# Side-chain substitutions in a minibinder against a DUF2147 protein

The target was a DUF2147 domain-containing protein from *Brumimicrobium*.

Target sequence: MNNALLILMLSFFSFVSHTQTVEGIWQTFSESGELQSDVKLYVKNGKLYGKMLKFYNSKANQNDKKCLKCKGERKNQPLVGLTFMNGLSKSGDEWEGDEVLLDPENGKEYDGKIWLINENKLAMRGYLGWLYETQYWKRKQ

Starting binder sequence: EVILSKNSLFDFPFVTMTESDVLEQIRDHLRRELPGASDAEIERLANEMLPSVVEKVKEALGDREPMSDQ

Computed backbone of the complex, before any changes:
Amino acid sequence: MNNALLILMLSFFSFVSHTQTVEGIWQTFSESGELQSDVKLYVKNGKLYGKMLKFYNSKANQNDKKCLKCKGERKNQPLVGLTFMNGLSKSGDEWEGDEVLLDPENGKEYDGKIWLINENKLAMRGYLGWLYETQYWKRKQ
Amino acid sequence: EVILSKNSLFDFPFVTMTESDVLEQIRDHLRRELPGASDAEIERLANEMLPSVVEKVKEALGDREPMSDQ
């Protein structure tokens, strides 16, 4: 009897899944720790996308900046609303892809990987061959 | 010292990478590729590789449009 109750309680506890997701609004920071931007991550048709939402730079016309060096549909698009993470695939607990990270300042795309450190901390890693650099983003609210 | 422009609206990977950061990654790469090499040999090879790896990073990032503080 007590074992059956324990099994039911464990089964109910296991029903509370870890619904942690990379989706949401994330804050990015400079090397010196200054808040730089808000970005939106979302999944569509099984792929992960990232969109620039807001820049905290001090200049009043920052939302007038455009991706002058981007290719195709993104050329000359405003940075606010620009998709800069473009179709990462899920691989286990990570999201990754080749040439999926757009740098809007040079228009180039790099290999990338995204994973959760915890529900409020995300790792974003860019690659140049075997070189890599990881940034950590904080979930907004 | 920082090798690349720091005028950035968004710190993309590698933008804030220093030569010291690159050197450490070269050391880590060499330790994986040459597991039997001494620390002294790793250090010598890493310093030999550093200039060319730094140039590859600069080439891969190209000219970036300055956005902050401009």

All structures, and the effect of every substitution, were computational predictions rather than measurements.

## The first helix and the N-terminal loop

The first design introduced p.Gln25Tyr into the starting binder, the initial template. Gln25, in the first helix, lay against target Leu131 and hydrogen-bonded to the backbone of target Tyr132. The variant was expected to be a much weaker binder. It could not be placed reliably on the target, so the cause remained uncertain.

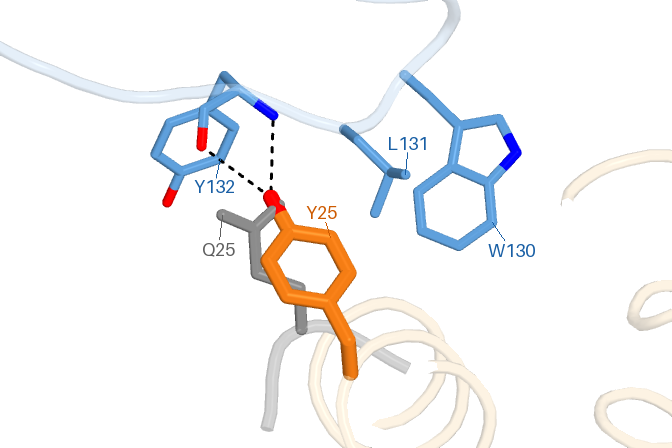
The p.Gln25Tyr site with target Trp130, Leu131 and Tyr132, showing the old side chain in gray, the new in orange and target residues in blue. The close-ups each come from a single predicted structure, whose polar contacts are dashed; the discussion ignores those that don't recur across predictions.

Next, p.Leu9Glu was paired with p.Thr16Gly in the N-terminal loop, where Leu9 touched target Phe55, Asn57 and Gln62, and Thr16 touched target Glu31. This design was expected to be a stronger binder and became the template. Glu9 formed a salt bridge with target Lys65 and backbone hydrogen bonds to target Gln62 and Glu105, while Gly16 made little contact. These polar surroundings may have suited glutamate, although either substitution could have contributed.

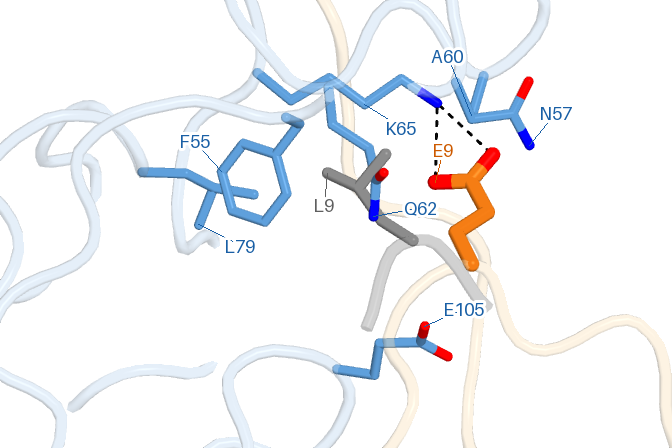
The p.Leu9Glu site with target Phe55, Gln62, Lys65 and Glu105.

The pair p.Phe14Tyr and p.Leu61Gln followed. Phe14 rested on target strand residues Gly126 to Leu128 and Leu131 to Glu133, and Leu61, in the second helix, on target Tyr110 and Leu128. A much weaker binder was expected. Tyr14 only grazed the target, and Gln61 made a backbone hydrogen bond to target Asn106. Added polarity probably disrupted hydrophobic packing at one or both sites.

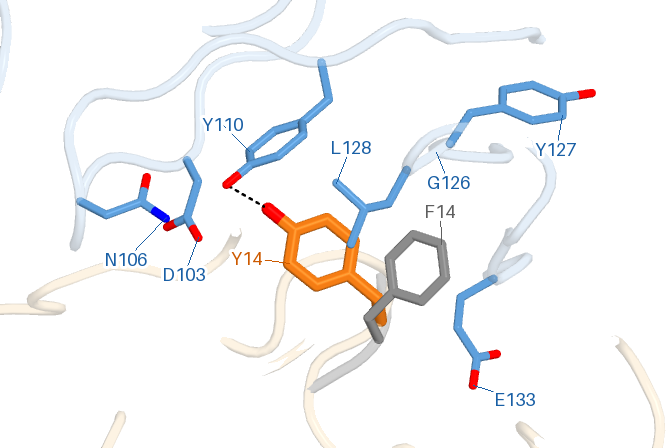
The p.Phe14Tyr site with target Asp103, Tyr110, Leu128 and Glu133.

Another design combined p.Asp11Asn with p.Glu65Lys. Asp11 touched target Ser30 and bonded through its backbone to target Gln36 and Gln135, while Glu65, in the C-terminal loop, formed a salt bridge with target Lys69. The result was expected to be a comparable binder, and the template stood. Asn11 hydrogen-bonded to the backbone of target Phe29, but the salt bridges from binder positions 9 and 65 disappeared. Gains and losses may have cancelled.

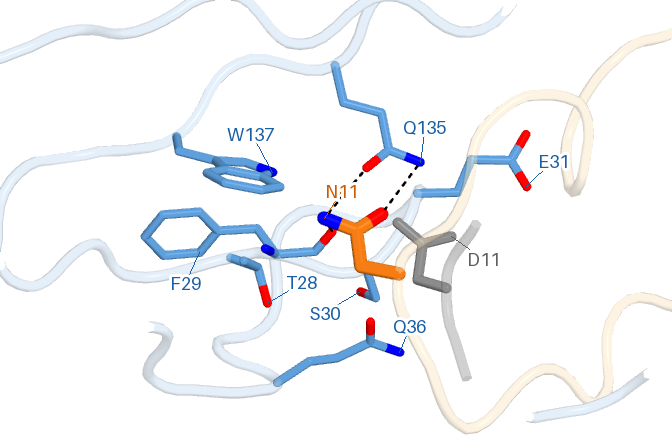
The p.Asp11Asn site with target Phe29, Ser30, Gln36 and Gln135.

With p.Leu61Phe and p.Met67Asn, the leucine against target Tyr110 and Leu128 was replaced along with a loop methionine touching target Lys65, Leu79, Pro104 and Glu105. Expected binding was essentially unchanged, and neither was kept. Phe61 still met target Tyr110, whereas Asn67 was largely disengaged, suggesting that the methionine's contacts were dispensable or compensated.

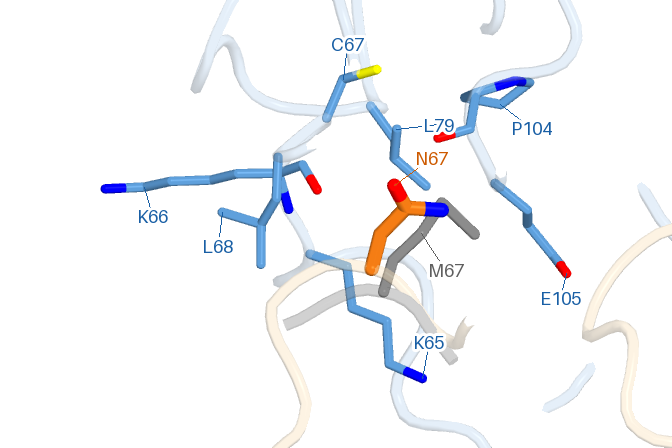
The p.Met67Asn site with target Lys65, Leu79, Pro104 and Glu105.

The next design carried p.Phe10Trp and p.Gln25Leu. Loop residue Phe10 sat against target Met52, Phe55, Pro104 and Glu105, and Gln25 bonded to the backbone of target Tyr132. It was expected to be a weaker binder. Trp10 exchanged target Phe55 and Glu105 for Thr28, Val39 and Phe84, while Leu25 still touched target Leu131 but could not make the hydrogen bond. Either the shifted ring or the missing bond could have been responsible.

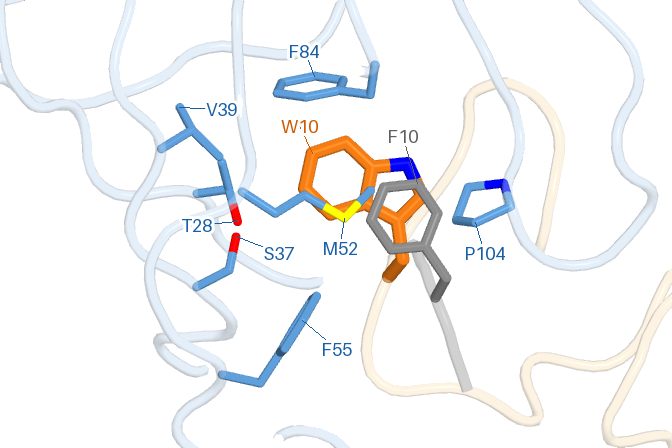
The p.Phe10Trp site with target Thr28, Met52, Phe55 and Phe84.

The same phenylalanine was altered by p.Phe10Tyr, alongside p.Ile26Gln at a first-helix contact with target Trp130. This too was expected to be a weaker binder. Tyr10 kept its predecessor's partners and added target Gln36, and Gln26 still met the tryptophan, but binder Val53 left target Leu131. Burying polar groups against nonpolar surfaces may have been costly.

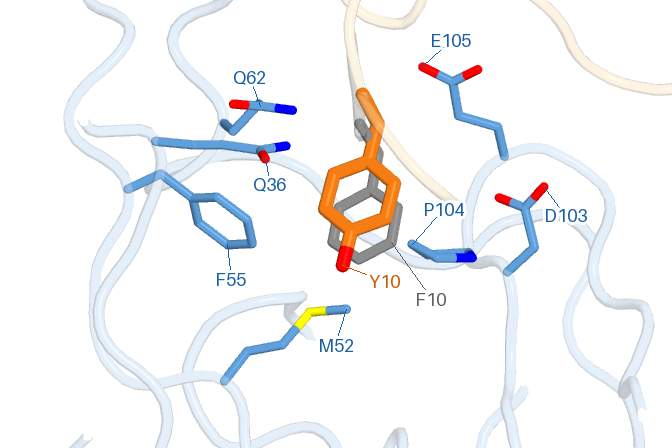
The p.Phe10Tyr site with target Gln36, Met52, Phe55 and Pro104.

## The second helix and the two loops

The substitutions p.Lys56Phe, in the second helix, and p.Gly62Lys, just beyond it, replaced residues without persistent target contacts. A stronger binder was expected, and both entered the template. Phe56 settled against target Leu128 and Leu131, and the Lys62 backbone hydrogen-bonded to target Asn106. Covering the leucines with an aromatic ring plausibly helped, but its contribution was not isolated.

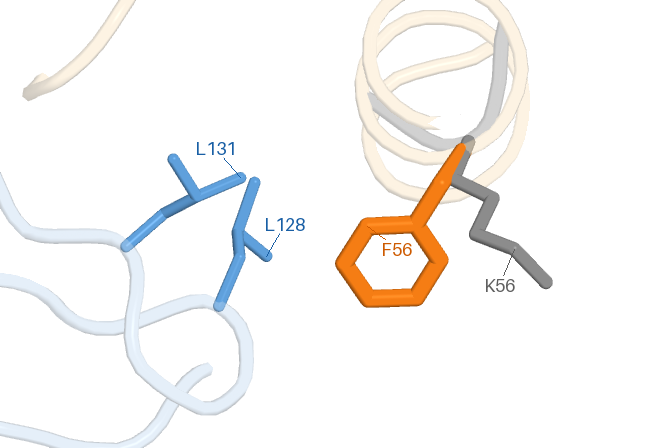
The p.Lys56Phe site with target Leu128 and Leu131.

On this template, p.Glu9Val was combined with p.Ser68Asp. Glu9 formed a salt bridge with target Lys65, which Ser68 only brushed. The design was expected to be a weaker binder. Asp68 took over the salt bridge, but Val9 lacked the backbone bonds to target Gln62 and Glu105, and binder Phe10 parted from target Phe55 and Glu105. The new ion pair apparently did not offset a loosened N-terminal loop.

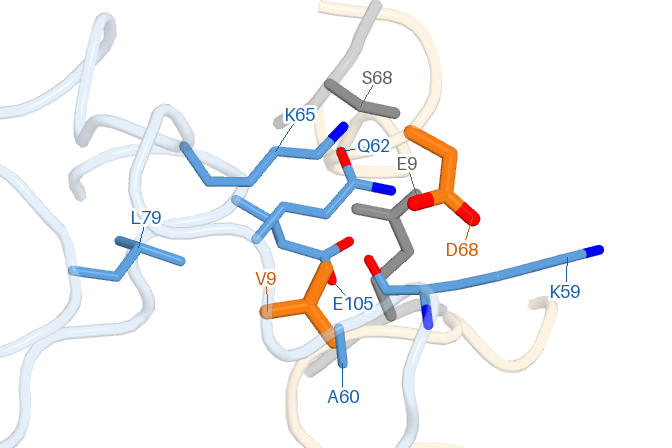
The p.Glu9Val and p.Ser68Asp sites with target Gln62, Lys65 and Glu105.

The single substitution p.Asp63Ser altered a loop residue in marginal contact with target Lys69, Glu105, Asn106 and Lys108. A weaker binder was expected. Ser63 no longer reached target Lys108, and binder Val57 left target Leu128. Lost attraction to the nearby lysines was a possible cause, though such faint contacts explained little.

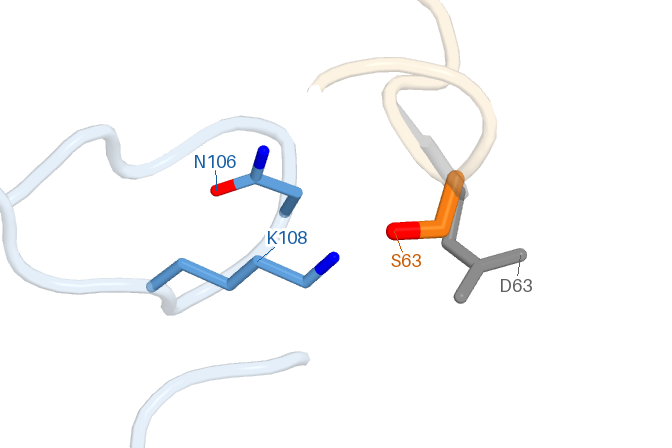
The p.Asp63Ser site with target Asn106 and Lys108.

Then came p.Ser8Ala with p.Leu61Tyr, replacing a loop serine hydrogen-bonded to target Glu105 and the leucine against target Tyr110 and Leu128. The combination was expected to be a weaker binder. Ala8 lost the bond, Tyr61 retained both partners, and binder Asp63 gained a salt bridge with target Lys108. These contacts did not reveal which substitution was responsible.

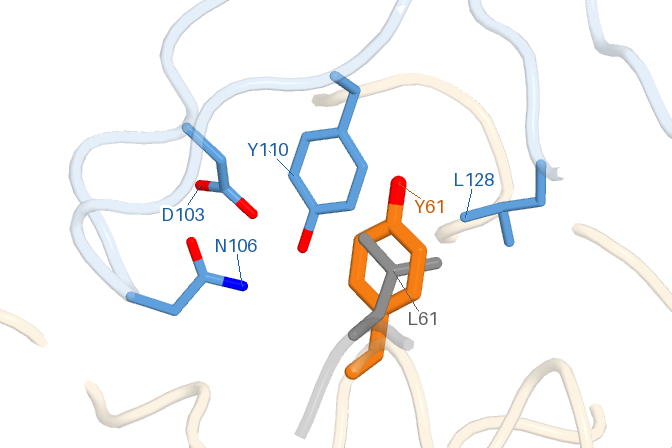
The p.Leu61Tyr site with target Asp103, Asn106, Tyr110 and Leu128.

In the design bearing p.Glu9Ile and p.Val57Thr, the glutamate paired with target Lys65 was exchanged together with a second-helix valine on target Leu128. The expectation was a much weaker binder. Ile9 touched target Gln62 and kept a backbone bond to target Glu105 but could form no salt bridge, while Thr57 only skimmed the target leucines. Each side chain may have had unsuitable polarity for its surroundings.

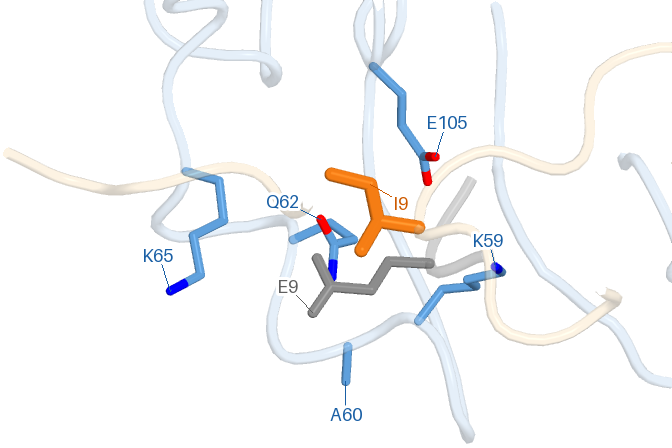
The p.Glu9Ile site with target Ala60, Gln62, Lys65 and Glu105.

Applied alone, p.Ser8Ala again replaced the serine bonded to target Glu105. This design was expected to be about as strong a binder as the template, which was retained. Ala8 scarcely reached the glutamate, so the bond seemed dispensable. The earlier paired loss therefore probably arose from binder Tyr61, alone or in combination. Because phenylalanine had been tolerated there, the hydroxyl was a plausible cause.

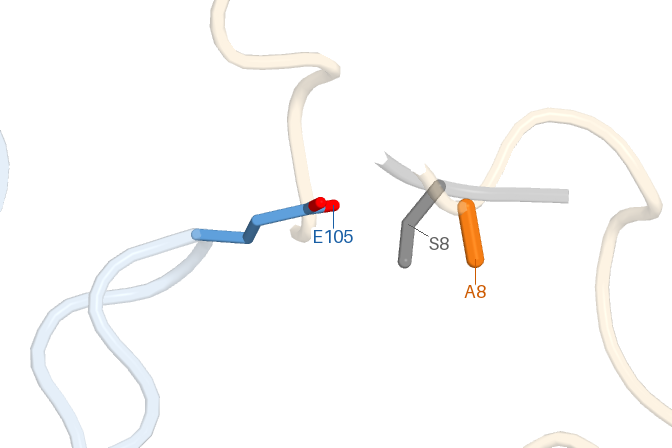
The p.Ser8Ala site with target Glu105.

The substitution p.Glu65Arg reversed the charge of the residue salt-bridged to target Lys69. A binder of similar strength was expected, and the change was not adopted. Arg65 placed a positive charge near that lysine but preserved a backbone-to-backbone hydrogen bond with target Glu105, suggesting that side-chain charge mattered little here.

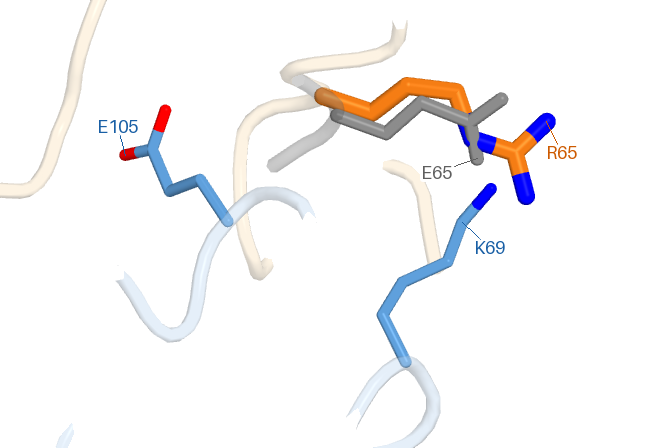
The p.Glu65Arg site with target Lys69 and Glu105.

## The N-terminal loop and the target strands

A further design joined p.Asp11Glu to p.Pro13Val. Asp11 now lay near the like-charged target Glu31, and Pro13 rested on target Met124 and Gly126. It was expected to be an equivalent binder, leaving the template in place. Glu11 gained hydrogen bonds but stayed near the target's negative charge, and Val13 touched target Met124, Glu133 and Gln135. Conserving acidic and nonpolar character, respectively, may have explained the tolerance.

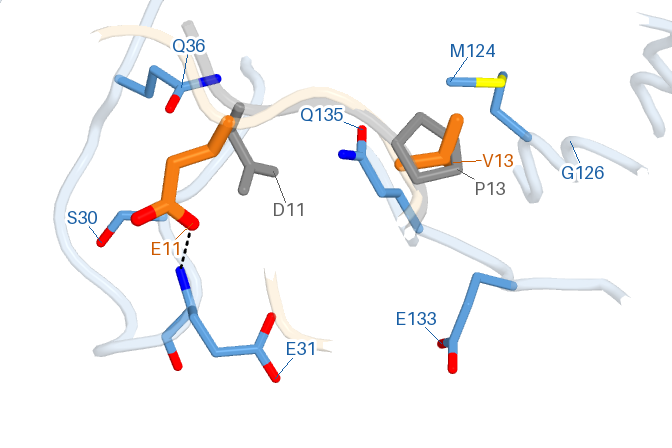
The p.Asp11Glu and p.Pro13Val sites with target Glu31, Met124 and Gln135.

The substitutions p.Phe14Ile and p.Ser68His replaced the ring lying across the target strands and the serine at the edge of target Lys65. This variant was expected to be a much weaker binder. Ile14 kept most partners but lost target Leu131, His68 hardly engaged, and binder Glu9 lost its backbone bonds to target Gln62 and Glu105. A flat, nonpolar ring may have been needed to seat the loop, although an effect of His68 was not excluded.

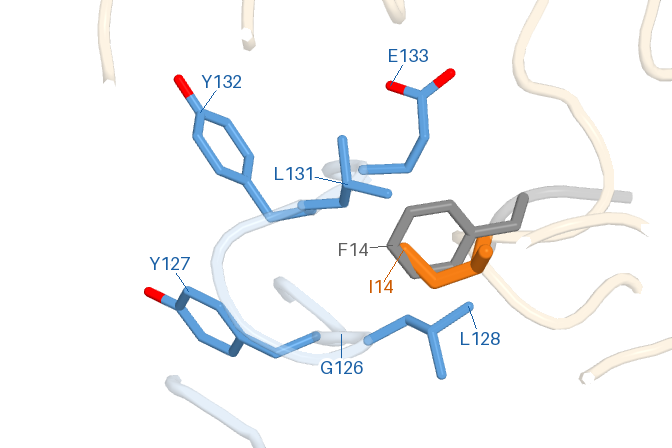
The p.Phe14Ile site with target Gly126, Tyr127, Leu128 and Leu131.

With p.Glu9Leu, the starting residue replaced the glutamate that engaged target Ala60, Gln62, Lys65 and Glu105. The revertant was expected to be a weaker binder. Leu9 merely rested on target Gln62, without the salt bridge or backbone bonds. This isolated a benefit of glutamate, probably reflecting its fit to a polar site.

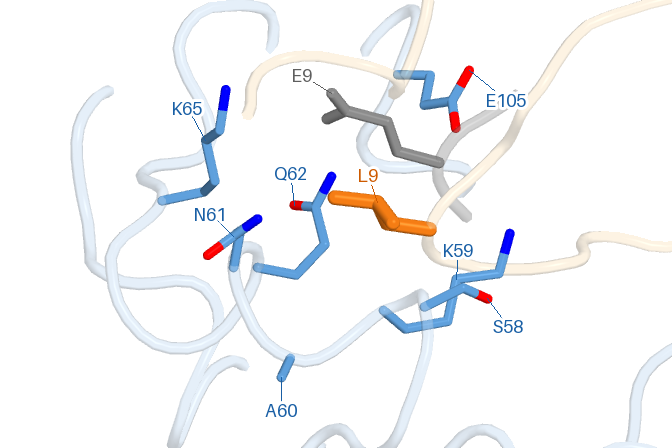
The p.Glu9Leu site with target Ala60, Gln62, Lys65 and Glu105.

On its own, p.Asp11Asn replaced the aspartate near target Glu31. The design was expected to be a stronger binder and became the template. Asn11 touched target Ser30 and Glu31, hydrogen-bonded to the target Phe29 backbone, and used its own backbone to bond to target Gln36 and Gln135. The neutral amide probably relieved repulsion while supplying a donor. Earlier, p.Glu65Lys or the different template may have masked this benefit.

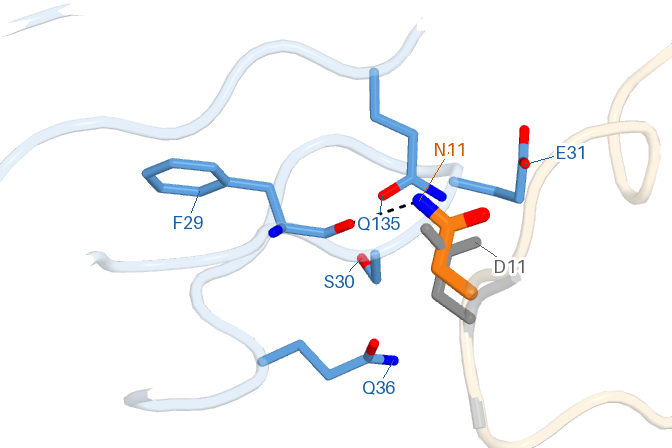
The p.Asp11Asn site with target Phe29, Ser30, Glu31, Gln36 and Gln135.

The pair p.Pro13Asp and p.Phe56Gln replaced the proline on target Met124 and Gly126 and the ring on target Leu128 and Leu131. A much weaker binder was expected. Asp13 only brushed target Gln135, and Gln56 found no lasting partner. Both polar residues probably suited these nonpolar patches poorly, though their effects were not separated.

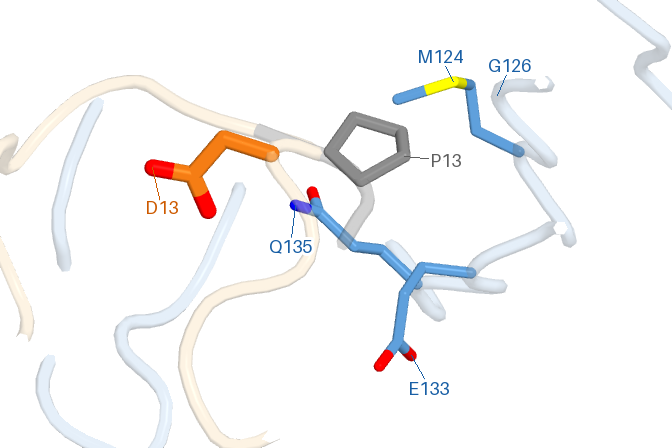
The p.Pro13Asp site with target Met124, Gly126, Glu133 and Gln135.

## The interface as a whole

The best design carried p.Leu9Glu, p.Asp11Asn, p.Thr16Gly, p.Lys56Phe and p.Gly62Lys. Its interface was predicted with confidence, and it was expected to be a much stronger binder than the starting sequence.

Final binder sequence: EVILSKNSEFNFPFVGMTESDVLEQIRDHLRRELPGASDAEIERLANEMLPSVVEFVKEALKDREPMSDQ

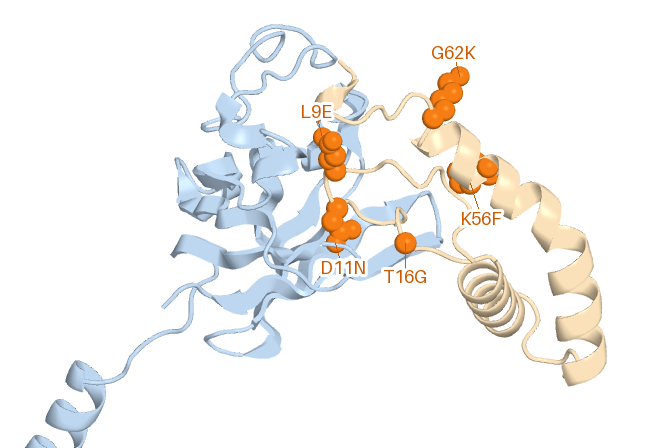
The final complex, with the target in pale blue, the binder in pale orange and side chains that differ from the start as orange spheres.

The predictions favored a binder loop that combined polar anchoring with nonpolar packing. The clearest evidence, from single substitutions, supported glutamate over leucine at position 9 and asparagine over aspartate at position 11. The Glu9 salt bridge was absent from the final model, so its backbone bonds may have mattered more. Binder Phe10, Phe12, Pro13 and Phe14 supplied the loop's packing, although Phe12 was never varied.

In the binder helices, the favored arrangement placed nonpolar Ile26, Val53, Phe56, Val57 and Leu61 over target Trp130, Leu131, Leu128 and Tyr110, with binder Gln25 bonded to the target Tyr132 backbone. In the C-terminal loop, aspartate was preferred to serine at position 63, while positions 65 and 67 tolerated change.

The substitutions to avoid, judged mostly from paired designs, were aliphatic residues at binder position 9, larger rings at 10, tyrosine or isoleucine at 14, loss of the amide at 25, and polar groups at 13, 26, 56, 57 or 61.